Designing a minibinder against a thermophilic M29 metalloprotease

The surface this binder covers combines an exposed strand edge, hydrophobic patches on the neighboring helices and a scattering of arginines. It belongs to the target, a bacterial thermophilic metalloprotease of family M29. The 72-residue binder pairs its first strand with that edge and rests its helix and loops alongside.

Target sequence: MTPDERLRRYAELAVRVGADVQPGQEVVVGCQVEHAGNARAVFREAYRAGAKRVTVRYVDQHLRRAAIELGPAEMLGKTPAFMLEWIRSWREERPALIQLTGDAEPDVDGLDGDGRATPIMRDDVWVLS

Starting binder: DDPVLVIFILDLNNGYFSLSYIYDDKVYLYSGPFDPDEDLDFPEDYDKFDEEIDLSDDDDFFRFFLDLLPFS

Predicted complex (target, then binder):
């Protein structure tokens, strides 16, 4: 499977099978900046499925780290009001939420027992316990 | 009305997915492995949790999404 075919297959899985995006539905895609190729594929596929609006939110973990290190401590853990209102709207709007996680380019040399690094925490993928 | 809010999470490195339906303020969760070289249907060997989580409290609702999605 070519890299482009893999991107398309992942997007089809997320949009058609996983989230089952319907015509007229709003779609929100979350990912890290390193996932931009996959996010663009998901974005395109969601519109092909008939989504009325697709929003992609990129998180840059380097910017997040800098904000933690350099920003005022009292702002840590404070979610902006516009984001709380956006999340609140999901009870009514019922968007499909698609999140891409994982290390887009795992290191293979000397970083763990398998020669692999896993910089992302898994708590945001599998946790209900 | 369609009461379904769908959350699909795809772990690009480990070949795992998580699928959540939110219906009547309750979360129904499924998760399992996937193979991108196989058919696009969900494999039958995934771990299936029909776990019921009550999100009727607004604070629990926000905590669930803030902990699950990569919002700051």
């Amino acid at each position: 499977m070519t890299p482009d075919e893999r991107l398309r297959r992942y997007a089809e899985l997320a949009v058609r099978v996983g989230a089952d995006v319907q015509p007229g539905q709003e779609v929100v895609v979350g990912c890290q900046v390193e996932h931009a190729g996959n996010a663009r594929a998901v974005f395109r596929e969601a519109y092909r499925a008939g989504a009325k609006r697709v929003t992609v939110r990129y998180v840059d973990q380097h910017l997040r780290r800098a904000a933690i290190e350099l920003g005022p401590a009292e702002m840590l853990g404070k979610t902006p009001a516009f984001m709380l209102e956006w999340i609140r709207s999901w009870r009514e709007e019922r968007p499909a939420l698609i999140q891409l996680t994982g290390d887009a380019e795992p290191d293979v040399d000397g970083l763990d027992g398998d020669g692999r690094a896993t910089p992302i925490m898994r708590d945001d993928v599998w946790v209900l316990s | 009305d369609d009461p379904v809010l769908v959350i699909f999470i795809l772990d690009l490195n480990n070949g795992y997915f998580s699928l959540s339906y939110i219906y009547d303020d309750k979360v129904y969760l499924y998760s399992g492995p996937f193979d991108p070289d196989e058919d696009l249907d969900f494999p039958e060997d995934y771990d299936k949790f029909d776990e019921e989580i009550d999100l009727s409290d607004d604070d629990d609702f926000f905590r669930f999404f803030l902990d699950l999605l990569p919002f700051s």

All structures here are generated by a model, and all outcomes are predicted from them rather than measured. Each mutant is made from the running best, initially the starting binder. Swaps are always in the binder, and target residues are marked as such.

1. Can D67E+P70D out-bind the running best in the model? In the binder's helix, D67 has no stable partner, while P70 touches target Q99 and hydrogen-bonds through its backbone to target R57. No, it ties, and neither swap is kept. D70 forms a salt bridge with target R64 and E67 stays free, so the new contacts may simply offset the old.

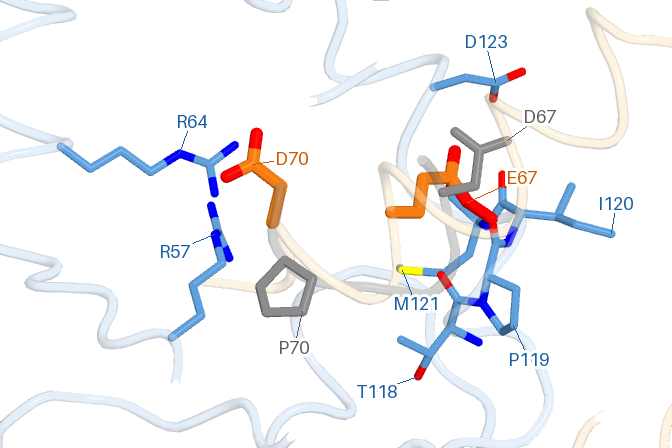
D67E+P70D near target R57 and R64, with old side chains gray, new ones orange and target residues blue. These views use one predicted model apiece and draw its polar contacts as dashes; only those that persist from model to model count as bonds in the text.

2. Does S72L hurt or help predicted binding? S72, the binder's last residue, only grazes target R57. It does neither, and serine stays. Leucine merely brushes target R64, probably burying too little surface to matter.

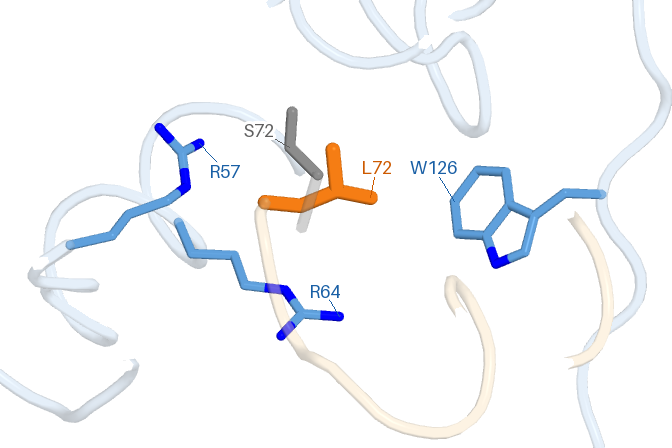
S72L beside target R57, R64 and W126.

3. Is modelled binding tighter or looser after P3R? The binder's loop residue P3 lightly touches target R94. Tighter, and this mutant becomes the running best. The binder shifts and R3 forms a salt bridge with target D20. That charge pairing, impossible for proline, is the likely benefit.

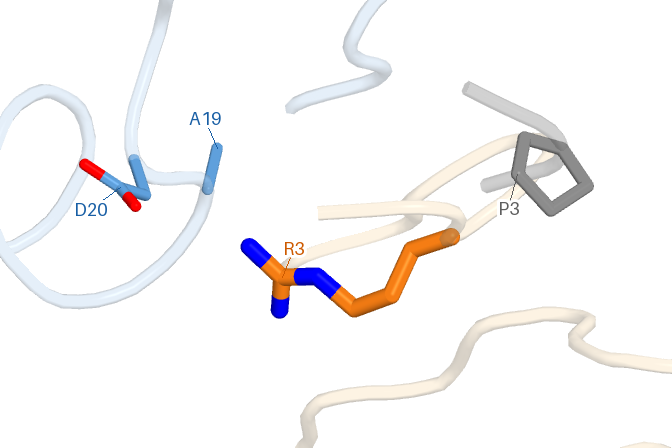
P3R near target A19 and D20, with the old binder laid onto the new pose.

4. Can D2K beat the running best in predicted binding? D2 sits in the binder's opening loop without a lasting target contact. No, it falls far short. K2 finds no partner either, and the binder settles differently. Reversing the charge beside binder R3 may disturb this end, but the contacts offer no clear explanation.

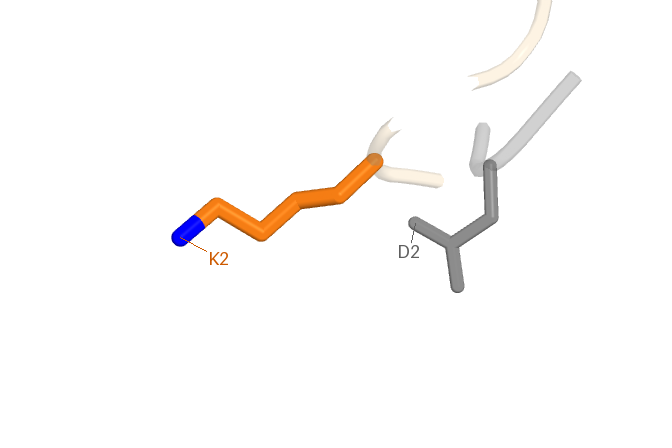
D2K, with no target residue close enough to draw.

5. Does Y21V+Y28V+L29I+E44I hurt or help computed binding? Of these binder strand and loop residues, only L29 meets the target, at W126. It hurts badly. None of the replacements holds a target contact, and the pose moves. Losing the leucine contact or trimming two tyrosines from the binder's strands could be responsible, but their effects cannot be separated.

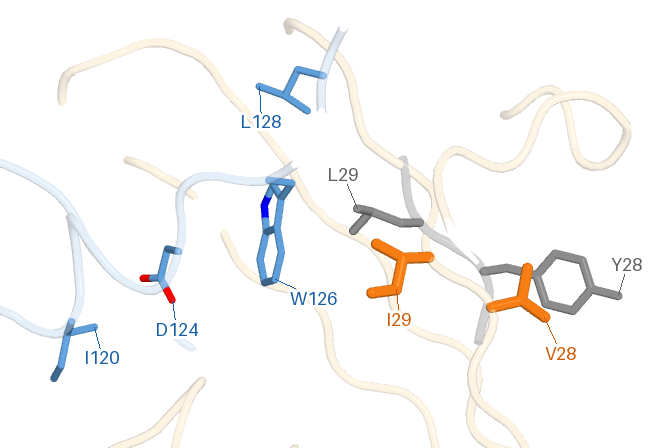
Y28V+L29I near target I120, D124, W126 and L128.

6. Should we expect tighter or looser binding after L10H+Y28W+L29F+E38P? Binder L10 pairs with the target strand and lies against target Y10 and L100. Binder L29 touches target W126, the backbone of E38 bonds to target R9, and Y28 is free. Much looser. H10 keeps the strand pairing and hydrogen-bonds to target Y10 but leaves target L100, while the other new residues make no lasting contact. A polar ring may suit this hydrophobic spot poorly, though any of the swaps could contribute.

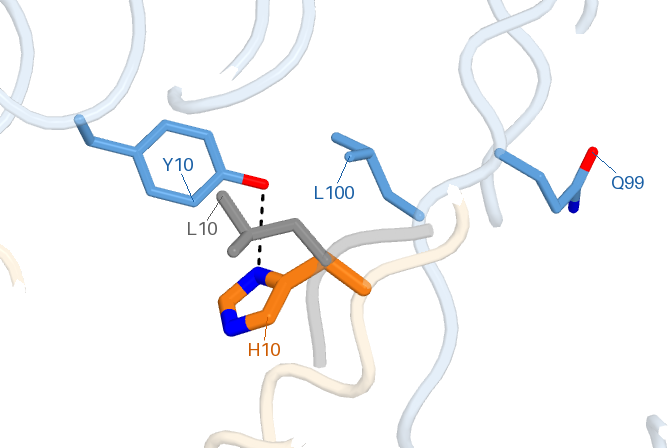
L10H among target Y10, Q99 and L100.

7. Can F65Y out-bind the running best in the prediction? F65, in the binder's helix, nestles against target I87, W90 and L97. No, it falls well short. Tyrosine touches the same residues, but the binder shifts and its L5 leaves target W90. The only addition is a hydroxyl, which is probably costly to bury in this nonpolar patch.

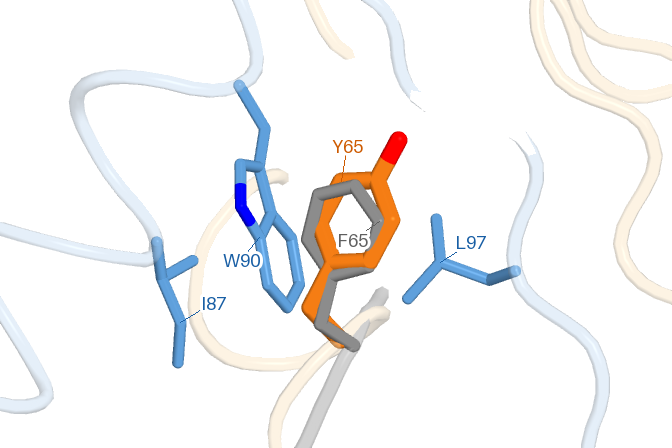
F65Y against target I87, W90 and L97.

8. Does D37E+F71Y hurt or help modelled binding? The binder's loop residue D37 grazes target M1, and its helix residue F71 rests on target R57 and M83. It helps, and both swaps carry forward. The longer E37 settles against target M1, while Y71 only skims target R57, R64 and M83. Elsewhere, binder D25 gains a salt bridge to target R91, and binder L10 a backbone hydrogen bond to target T101. The benefit may be partly indirect, and neither swap can claim it alone.

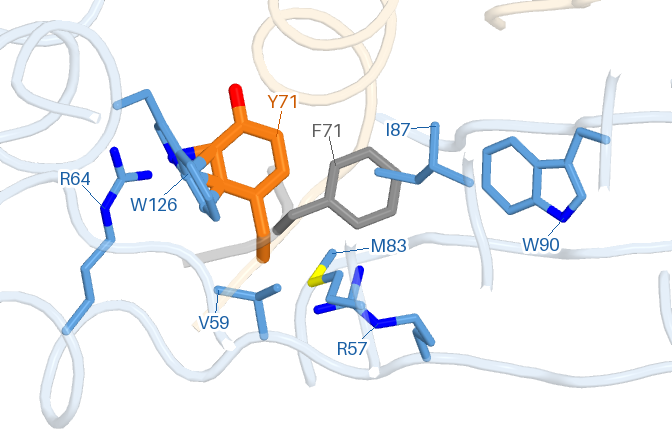
F71Y near target R57, R64 and M83.

9. Is predicted binding tighter or looser after D24G? D24 lies in a binder loop with no regular partner on the target. Far looser. Glycine makes no contact either, so the interface does not explain the drop. Its flexibility might unsettle the loop that presents binder D25 to target R91.

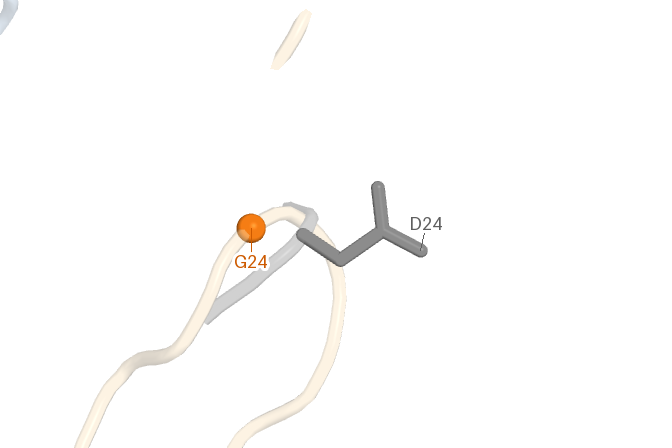
D24G, with no target residue within drawing range.

10. Can I7V+Y71L improve on the running best's computed binding? Binder strand residue I7 leans on target L97, and Y71 skims target R57, R64 and M83. No, it falls short. V7 still reaches target L97 and L71 meets target M83, but among other changes binder D39 loses its salt bridge to target R9. The smaller side chains may fill the interface less well.

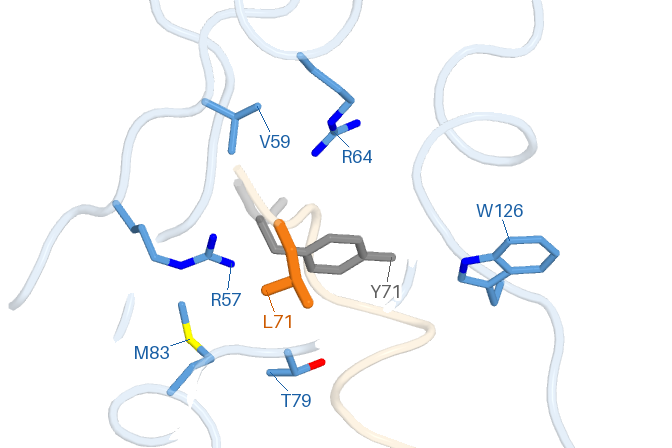
Y71L near target R57, R64 and M83.

11. Is D11H+L68Q expected to hurt or help binding? Binder strand residue D11 brushes target T101 and G102, and helix residue L68 brushes target Q99. It hurts greatly. H11 hydrogen-bonds to target T101, and Q68 remains at the fringe of target Q99. However, backbone hydrogen bonds from binder L10 to target T101 and from binder P70 to target R57 are lost, perhaps outweighing the gain.

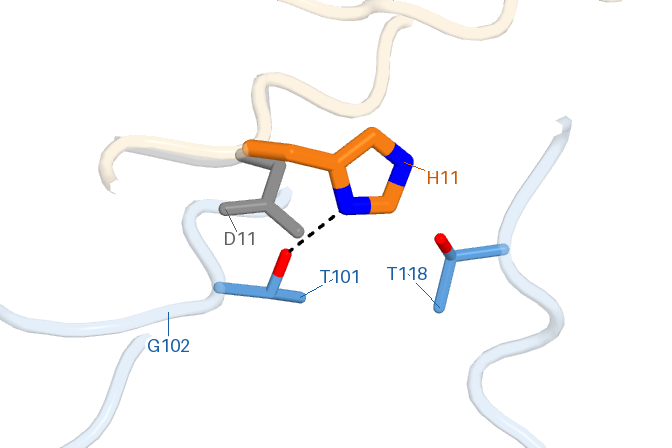
D11H beside target T101, G102 and T118.

12. Does the model give tighter or looser binding after Y71M? Binder Y71 makes only glancing contact with target R57, R64 and M83. Much looser. Methionine lies against target M83 and I87, which looks like a reasonable hydrophobic match, so the contacts leave this result unexplained.

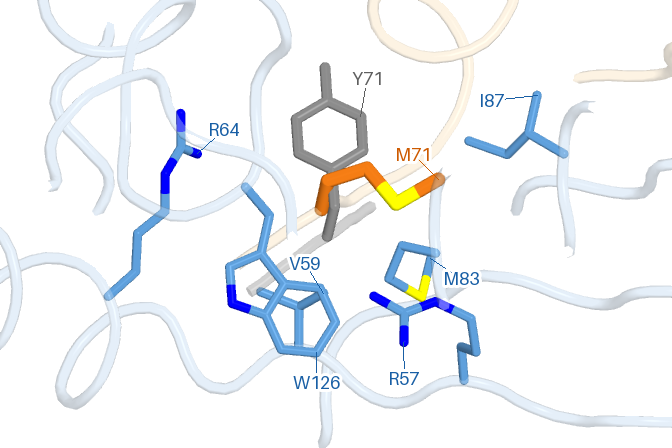
Y71M near target R57, M83 and I87.

13. Can G15E+P70N+Y71M+S72N out-bind the running best in the model? G15, in the binder's second strand, has no partner, the backbone of P70 bonds to target R57, and Y71 and S72 only graze the area around target R57 and R64. Yes, it can, and all four swaps are kept. E15 forms a salt bridge with target R6 and a hydrogen bond with target Y10. The backbones of N70 and N72 bond to target R64, with N70 also touching target D124 and N72 touching target C31 and Q32. M71 now lies on target Q99 and T101, unlike in mutant 12, suggesting that its value depends on its neighbors. The credit belongs to the group.

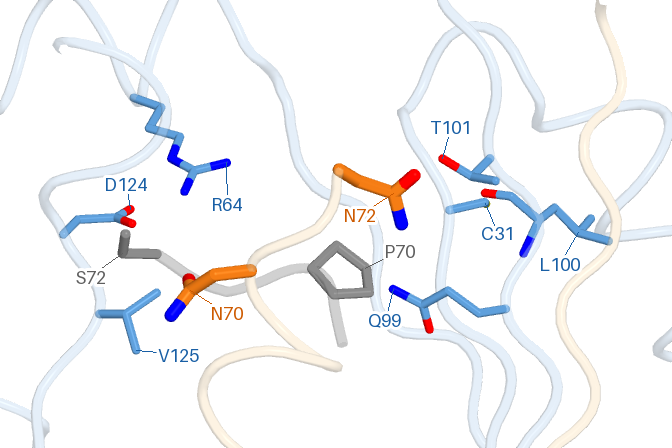
P70N+S72N near target C31, R64 and D124, with the old binder laid onto the new pose.

14. Does V6I+I7L+N13G+D58E hurt or help predicted binding? Binder V6 and I7 touch target A19 and L97 respectively, N13 sits on target G102 and D103, and D58 pairs with target R91. Neither, so the running best stands. I6 and L7 preserve the strand contacts, G13 keeps only a light touch, and E58 loses the salt bridge. New contacts, such as binder N72 with target Q61, may compensate.

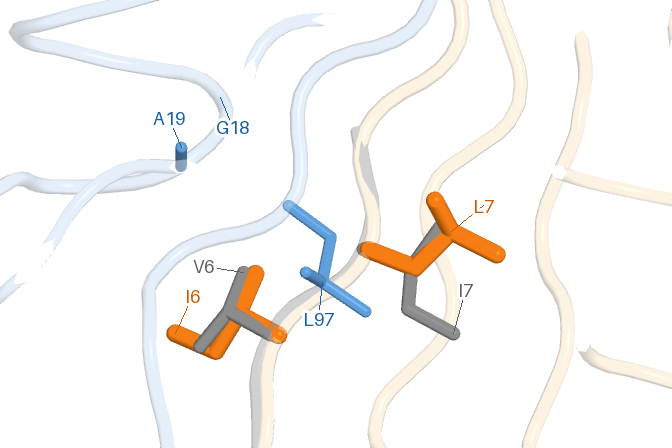
V6I+I7L beside target G18, A19 and L97.

15. Is computed binding tighter or looser after F8D+D39E+D58G+R63L? Binder F8 pairs with the target strand and covers target A14, G18 and A19. Binder D39 and D58 form salt bridges with target R9 and R91, while R63 is free. Far looser. The model cannot place this mutant reliably, so its contacts are unknown. A charge in the hydrophobic site of F8 is a plausible cause, though it is not tested alone.

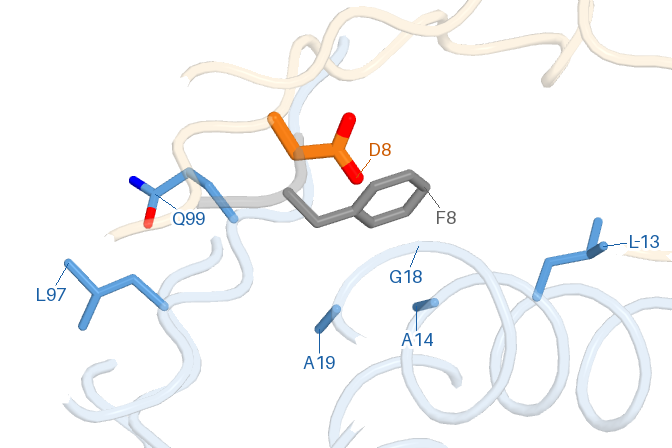
F8D near target A14, G18 and A19, with the mutant laid onto the earlier design's pose.

16. Can N13Q surpass the running best in predicted binding? The binder's loop residue N13 touches target G102 and D103, hydrogen-bonding to the latter's backbone. No, it falls short. Q13 retains only target G102. Since mutant 14 also lacks the hydrogen bond and ties, the trouble may lie in accommodating a longer side chain.

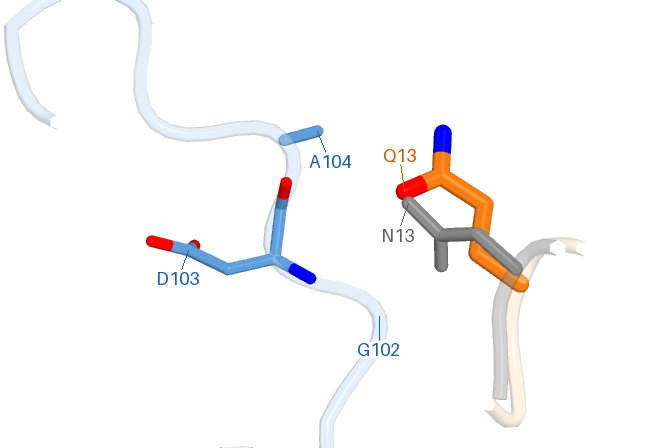
N13Q beside target G102, D103 and A104.

17. Does P36Q+D59Y+L68I+N70F hurt or help modelled binding? In the binder's loop, P36 contacts target R9 and Y10. In its helix, D59 grazes target L128, L68 touches target L97, and N70 engages target R64 and D124. It hurts. Q36 loses the backbone bond to target R9, Y59 only brushes target V127, and the backbone of I68 bonds to target Q99. F70 lies on target R64 and M83, while binder N72 leaves target C31 and Q32. The altered loop or tail may fit less well.

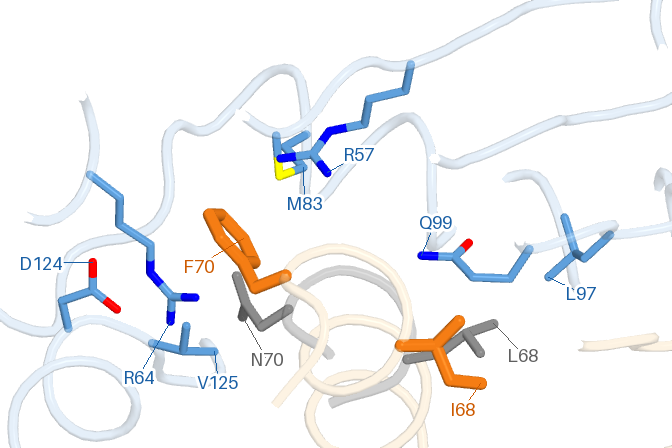
L68I+N70F near target R64, M83, L97 and Q99.

18. Should we expect tighter or looser binding after L69R? Binder helix residue L69 rests on target I87 and W90, and its backbone bonds to target R57. Much looser. R69 trades those contacts for target W126 and comes close to the positive charge of target R57. Repulsion and lost hydrophobic packing probably both contribute.

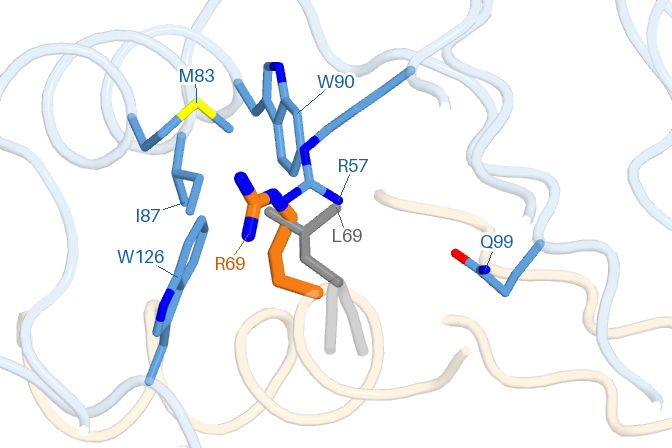
L69R among target R57, I87, W90 and W126.

19. Can I9V+N13Q out-bind the running best in the prediction? Binder strand residue I9 touches target Q99, and N13 engages target G102 and D103. No, it falls far short. Both replacements keep those contacts, including the hydrogen bond to target D103. Farther off, binder M71 leaves target Q99 and binder N70 loses its bond to target R64. N13Q alone costs less, which suggests that the smaller valine adds to the damage, perhaps by giving the tail less support.

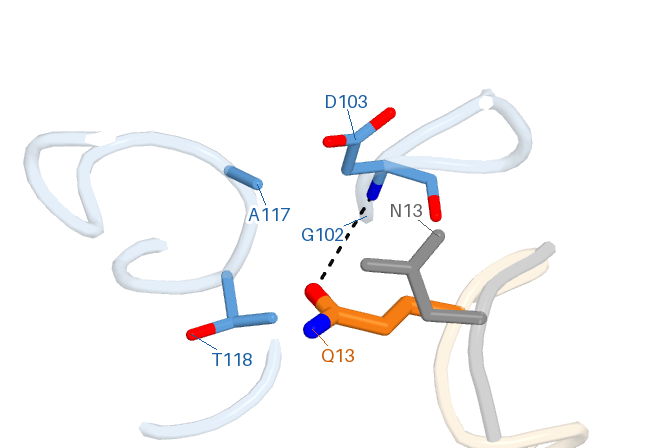
N13Q near target G102, D103, A117 and T118.

The best design overall is mutant 13, which carries P3R+G15E+D37E+P70N+F71M+S72N relative to the start. It is predicted to bind far better than the starting binder, and its interface is modelled with confidence.

Final binder: DDRVLVIFILDLNNEYFSLSYIYDDKVYLYSGPFDPEEDLDFPEDYDKFDEEIDLSDDDDFFRFFLDLLNMN

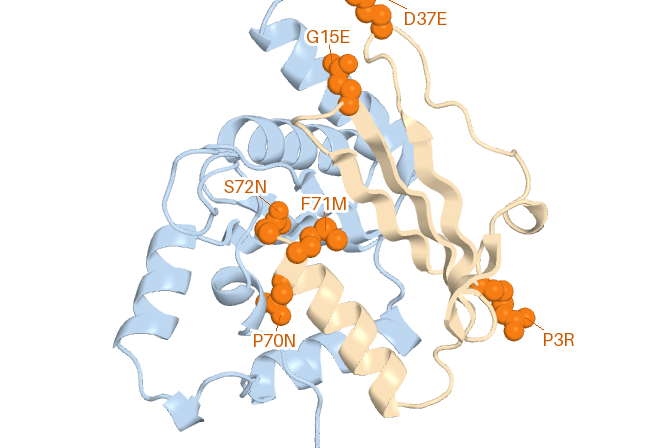
The final complex, with the target pale blue, the binder pale orange and side chains that differ from the start as orange spheres.

Against this target, the predictions favor a binder strand whose backbone pairs with target L97, Q99 and T101. Its side chains are hydrophobic: binder L5, V6, I7, F8, I9 and L10, followed by L12 in the loop. The binder's helix adds a nonpolar face, with F61, F62, F65, L66 and L69 gathered around target I87 and W90.

Around that core, they favor complementary polar groups. Acidic binder residues E15, D39 and D25 face target R6, R9 and R91 respectively, arginine is preferred to proline at binder position 3, and asparagine to glutamine at position 13. The binder's N70, M71 and N72 spread over target R64, T101 and Q32, although the evidence supports them only together with E15.

The predictions disfavor a hydroxyl at binder position 65, a positive charge at 69 and, on the weaker evidence of combined swaps, polar residues at 8 and 10 or a smaller one at 9. They also favor keeping binder D2 and D24, since even residues with no lasting target contact can be costly to replace.